# Designing a minibinder for a Microbacterium conjugal transfer protein

Target sequence: MIRAEDVAATLERGRRNAEVRMTETVEVGTFKDDVDSDGAPIRVPVVTRYSGIGRIKYESLTLTDTDKSAQVVAVQRPLLSIPVTSPRLHDGDEVKVTASASDGLLVDRTYSVEGAPQAGQTTSHRYPLKELS

Starting binder: SFSEKDIEEVLNYVDRLLKEALKDESDKDLAEILKELFRFYLYGAISEKELKEALDMVLSGYWDKKVEEALEKILKKIEEVENR

The structures here are modeled, so every effect on binding is a prediction rather than a measurement.

## Helix 2 and the flanks of helix 3

Problem: Binder I33 rests on target R13, G14 and N17, binder I46 on target V7, and binder Y62 on target R21. Do I33V, I46F and Y62E give the target a stronger predicted partner?

Solution: No, a far weaker one, with no reliable pose. The cause cannot be isolated, and the starting design remains the incumbent.

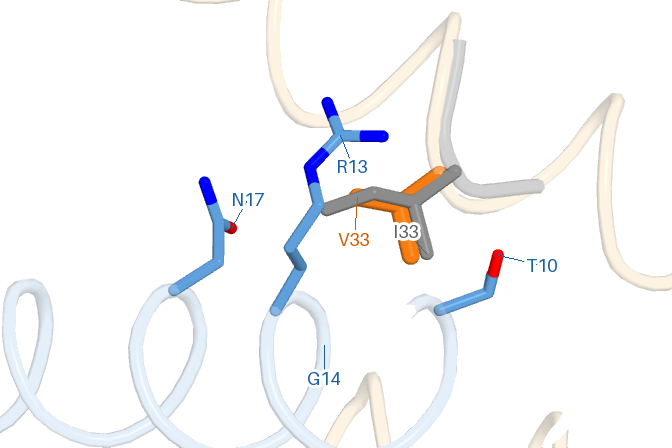
I33V overlaid on the incumbent's pose near target R13, G14 and N17, with the old side chain gray, the new orange and target residues blue. Here and below, any dashes link polar atoms that lie close in one sampled model; the description keeps to bonds found in a majority of the models.

Problem: In the binder's loops, A45 touches target I2, I46 touches target V7, and D64 grazes target K57. Which direction does predicted binding move with A45W, I46R and D64W?

Solution: Sharply downward, and the pose becomes uncertain. Added bulk, or a charge against valine, may be responsible.

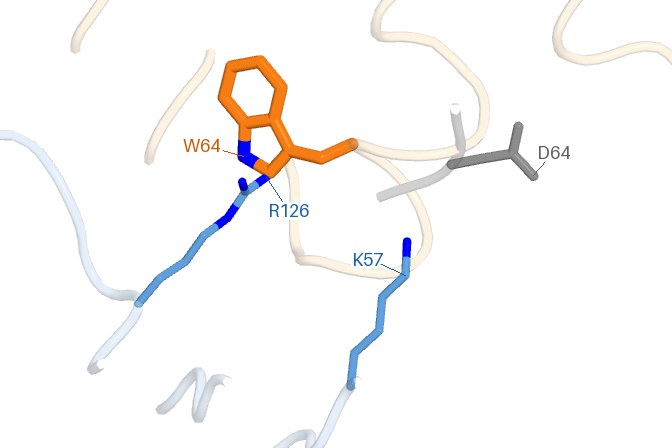
D64W overlaid on the incumbent's pose near target K57 and R126.

Problem: Binder Y62 lies against target R21. With Y62R alone, does the modeled binder become less sticky?

Solution: Yes, much less. The arginine still touches target R21, but binder E32 loses its salt bridge to target R13, and binder W63 leaves target R55. Two neighboring positive charges probably repel.

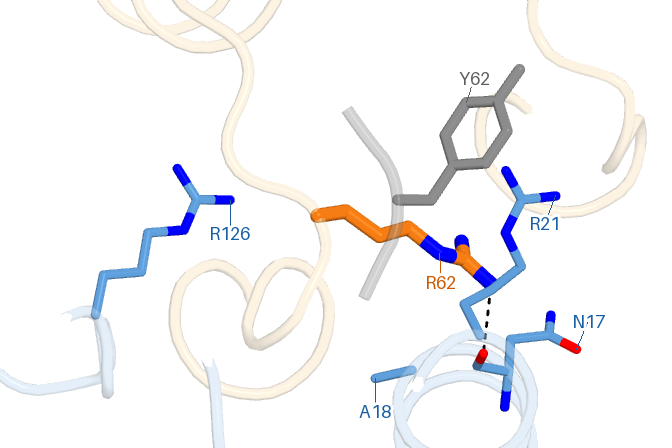
Y62R near target N17, A18, R21 and R126.

Problem: Binder G61, in helix 3, only brushes target A18, R21, M22, R55 and S81. Would the binder be expected to bind better or worse after G61P?

Solution: Better, and this design becomes the incumbent. Proline nestles against target A18, R21, M22 and R55. Its compact ring likely fills space and stiffens the backbone, outweighing lost contacts at binder E32, V58 and W63.

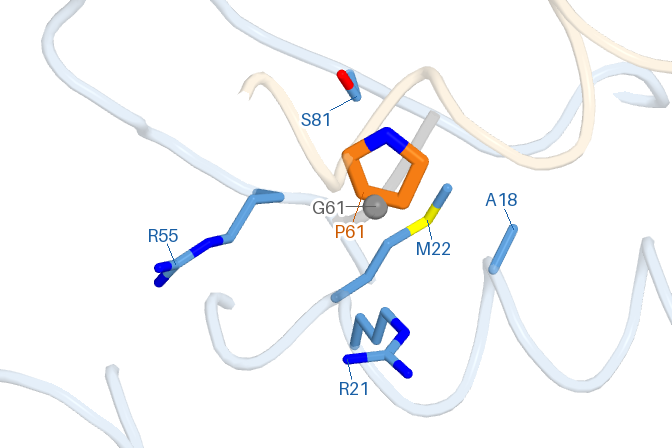
G61P among target A18, R21, M22, R55 and S81.

Problem: Binder P61 occupies that niche, while binder L30 and D64 skim target N17 and K57, respectively. Do L30K, P61R and D64E make a stronger predicted partner?

Solution: No, a much weaker one, with no dependable pose. An arginine beside target R21 and R55 is a plausible culprit, though the mutations are not separated.

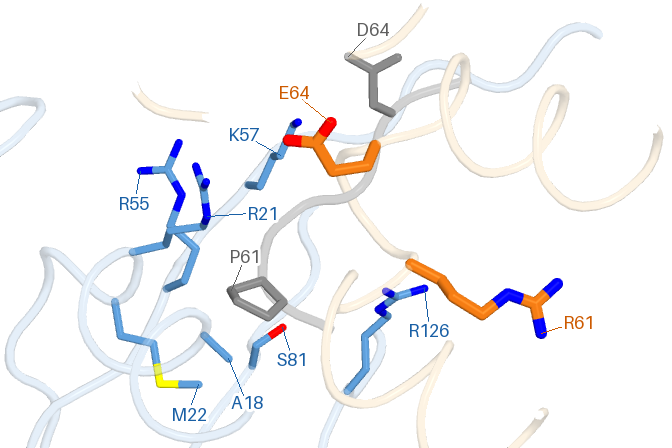
P61R and D64E overlaid on the incumbent's pose near target R21, R55 and K57.

## Along the target's helix

Problem: Binder I33 covers target R13, G14 and N17, binder E36 grazes target T10, and binder A45 meets target I2. Where does predicted binding go with I33L, E36D and A45L?

Solution: Steeply downward. Binder D36 forms a salt bridge with target R13, and binder L45 reaches target I2 and V7. However, binder L33 keeps only target G14, while binder F40 and I46 lose target D6 and V7, respectively. Disturbed packing may outweigh the gains.

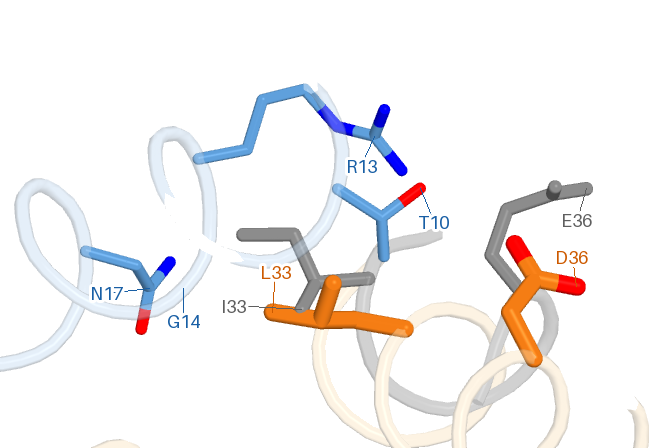
I33L and E36D near target T10, R13, G14 and N17.

Problem: Binder M57, in helix 3, lies against target L11, R15 and V84. Does M57L leave the modeled binder less sticky?

Solution: Yes, far less. Leucine keeps target R15 and V84 but misses L11. Methionine's longer, unbranched chain probably reaches where leucine cannot.

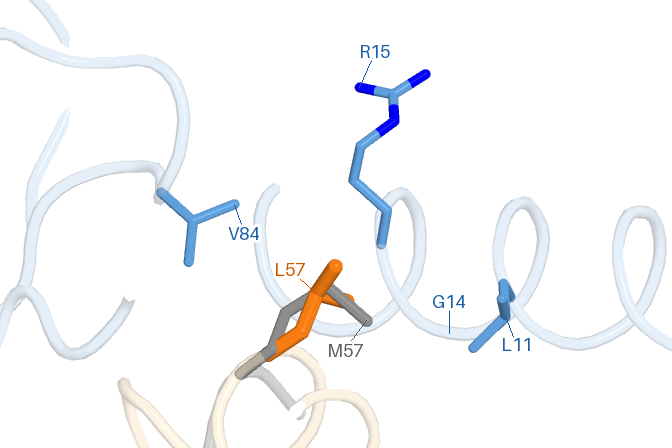
M57L near target L11, G14, R15 and V84.

Problem: Binder L30, in helix 2, has only slight contact with target N17. Is binding expected to be better or worse after L30Y?

Solution: Worse. Tyrosine leans on target R21 and hydrogen bonds to it, and the salt bridge from binder E32 to target R13 returns. These gains leave the decline unexplained.

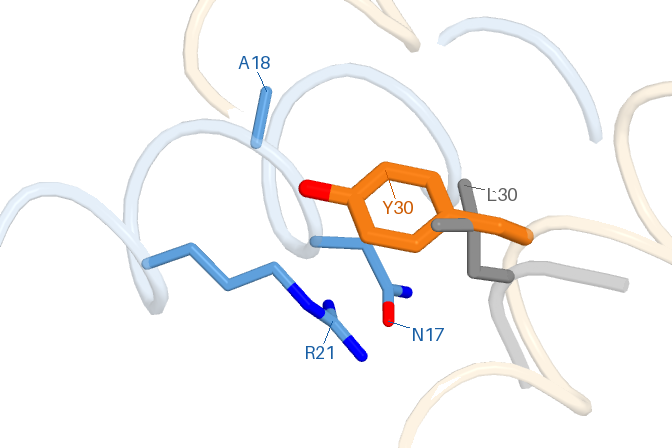
L30Y near target N17, A18 and R21.

## Around the target's N-terminus

Problem: Binder F40, in helix 2, covers target I2, D6, V7 and T10. Binder A54 grazes target L11, and binder S60 makes backbone hydrogen bonds with target S81 and R126. Do F40Y, A54R and S60T yield a stronger predicted partner?

Solution: No, a far weaker one, without a trustworthy pose. All three add bulk, so crowding is possible.

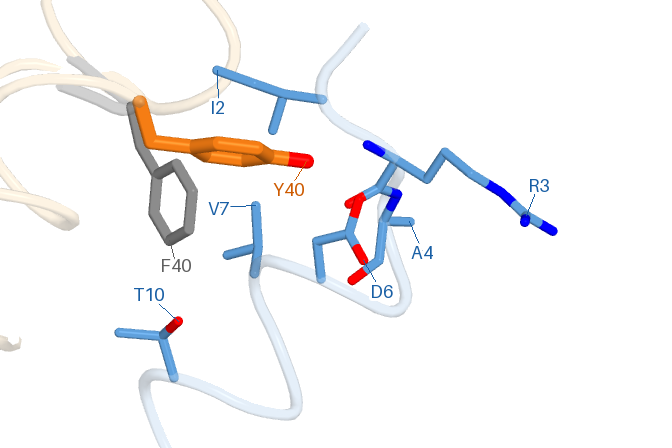
F40Y overlaid on the incumbent's pose near target I2, D6, V7 and T10.

Problem: Binder F40 covers that same patch, binder A45 touches target I2, and binder V58 sits on target G14. Which way do F40H, A45I and V58F move predicted binding?

Solution: Downward. Histidine keeps phenylalanine's contacts and hydrogen bonds to target T10. Binder I45 adds target V7, and binder F58 adds target T10 and L11, but binder M57 loses target L11. The larger residue at 58 may displace the methionine.

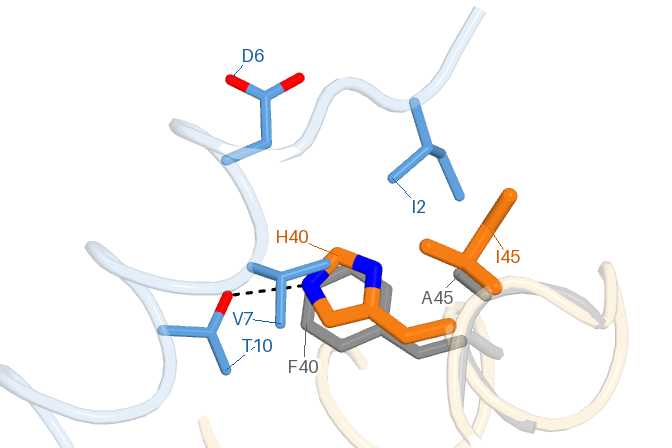
F40H and A45I near target I2, D6, V7 and T10.

Problem: With only F40W, enlarging the binder's ring over target I2, D6, V7 and T10, does the modeled binder become less sticky?

Solution: Yes, drastically, and no convincing pose emerges. The double ring is probably too large.

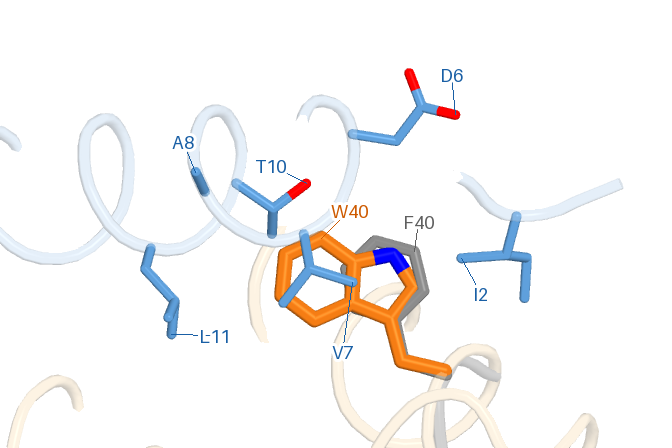
F40W overlaid on the incumbent's pose near target I2, V7, T10 and L11.

Problem: Binder F40's partners include the acidic target D6. Should binding be better or worse after F40R?

Solution: Much worse in the prediction, with no settled pose. Any attraction to target D6 apparently cannot replace a compact ring against target I2 and V7.

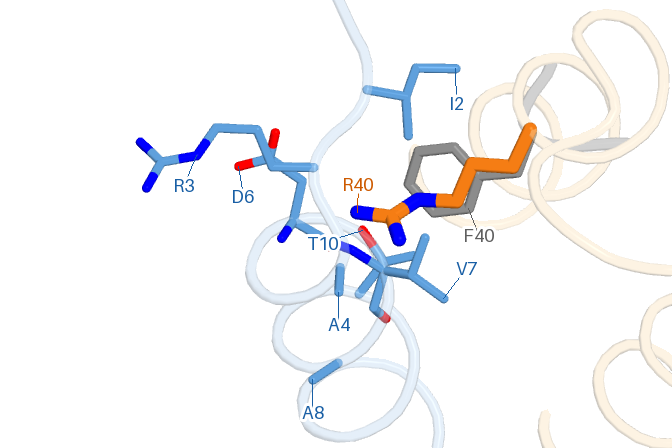
F40R overlaid on the incumbent's pose near target I2, D6, V7 and T10.

Problem: Binder F40 holds the N-terminal patch, binder A54 skims target L11, and binder M57 touches target L11, R15 and V84. Do F40M, A54I and M57F offer a stronger predicted partner?

Solution: No, a far weaker one, which cannot be placed reliably. Two sensitive positions change together, and either could be responsible.

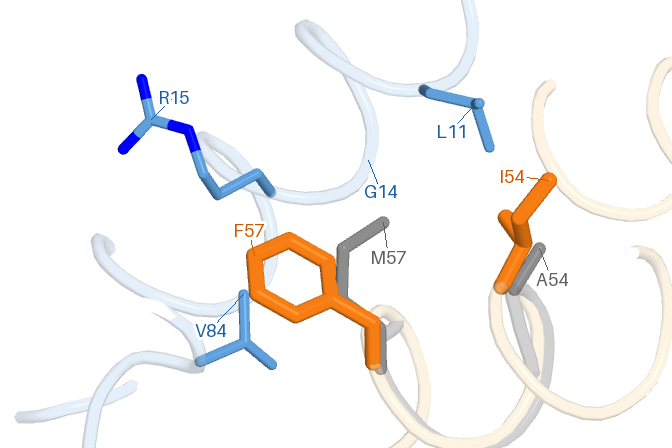
M57F and A54I overlaid on the incumbent's pose near target L11, R15 and V84.

Problem: Binder Y43 touches target I2, binder I46 touches target V7, and binder A54 borders target L11. Where do Y43I, I46L and A54L take predicted binding?

Solution: Far downward, with the pose unresolved. All three new residues are hydrophobic, which suggests that shape matters as well as greasiness.

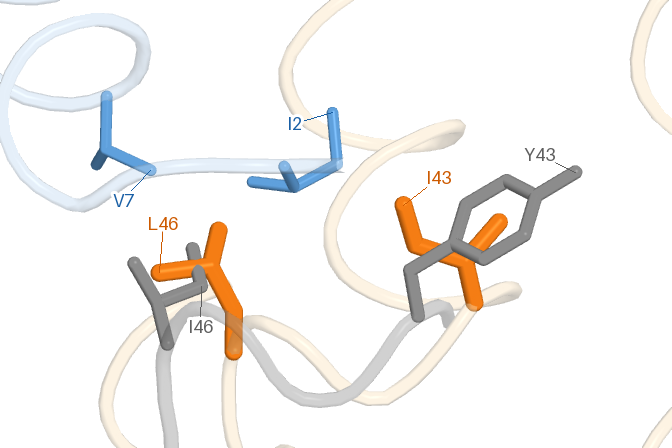
Y43I and I46L near target I2 and V7.

## The end of helix 3 and the target's strands

Problem: Binder P61 sits against target A18, R21, M22 and R55. Does P61E make the modeled binder less sticky?

Solution: Yes, much less. Glutamate touches target A18, R21 and M22 and makes hydrogen bonds with target R55 and S81. Yet binder M57 loses target V84, and binder S60 loses its bond to target S81. Proline's compact rigidity seems more valuable than a complementary charge.

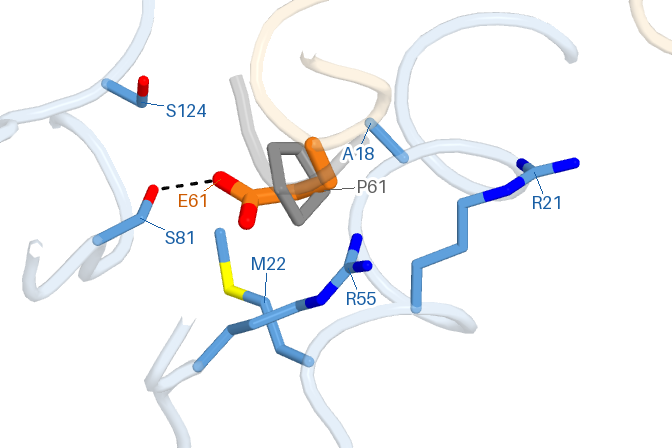
P61E among target A18, R21, M22, R55 and S81.

Problem: Binder E36 grazes target T10, binder S60 bonds through its backbone to target S81 and R126, and binder L75, in helix 4, has no lasting target contact. Is binding expected to be better or worse after E36D, S60N and L75Y?

Solution: Better, making this the incumbent. Binder N60 keeps the bond to target S81 and hydrogen bonds to target R126 and the backbone of I82. Binder E25 and D64 now engage target K57, and binder D56 engages target R126, though binder I33 leaves target N17. Binder D36 only brushes the target and Y75 makes no steady contact, so asparagine's amide is the likeliest contributor, though it is never tested alone.

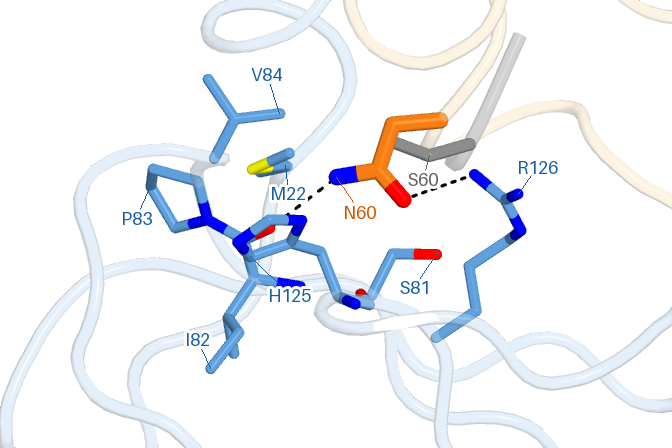
S60N near target S81, I82 and R126.

Problem: Binder E25 forms salt bridges with target R21, R55 and K57, binder D29 skims target R13 and N17, and binder N60 bonds to target S81, I82 and R126. Do E25D, D29E and N60M give a stronger predicted partner?

Solution: No, a far weaker one. Binder E29 pairs with target R13, and binder M60 spreads over target S81 through V84, H125 and R126. But methionine cannot make the amide's hydrogen bonds, and the shorter binder D25 retains only a backbone bond to target R21. These polar losses probably dominate.

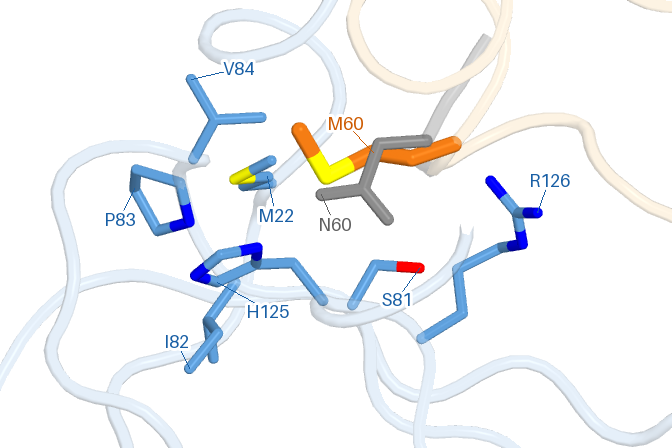
N60M near target S81, I82, P83, V84, H125 and R126.

## What the target wants

The best design carries E36D, S60N, G61P and L75Y. It is predicted to bind far better than the start, with a confidently modeled interface.

Final binder: SFSEKDIEEVLNYVDRLLKEALKDESDKDLAEILKDLFRFYLYGAISEKELKEALDMVLNPYWDKKVEEALEKIYKKIEEVENR

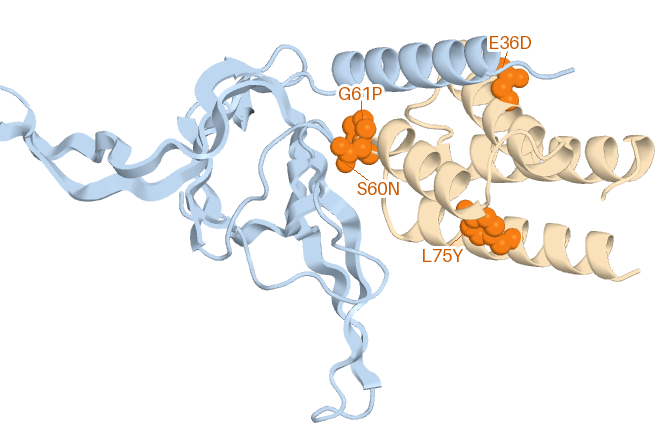
The final complex, with the target pale blue, the binder pale orange and mutated side chains as orange spheres.

The predictions favor closely fitted hydrophobic residues along the target's helix: phenylalanine at binder 40 over target I2, D6, V7 and T10, and flexible methionine at binder 57 reaching target L11, R15 and V84. Binder I33, Y43, A45, I46 and V58 complete this surface, though they are changed only in combinations.

Toward the strands, the models favor rigid proline at binder 61, tyrosine at 62 beside target R21, and probably asparagine at 60 for hydrogen bonds to target I82 and R126. Acidic binder E25, D56 and D64 complement the target's arginines and lysine.

The predictions argue against extra bulk or charge at binder 40, leucine at 57, charged residues at 61 and arginine at 62. They also warn against trading an existing fit for new contacts, since several designs gain hydrogen bonds or salt bridges and still fare worse.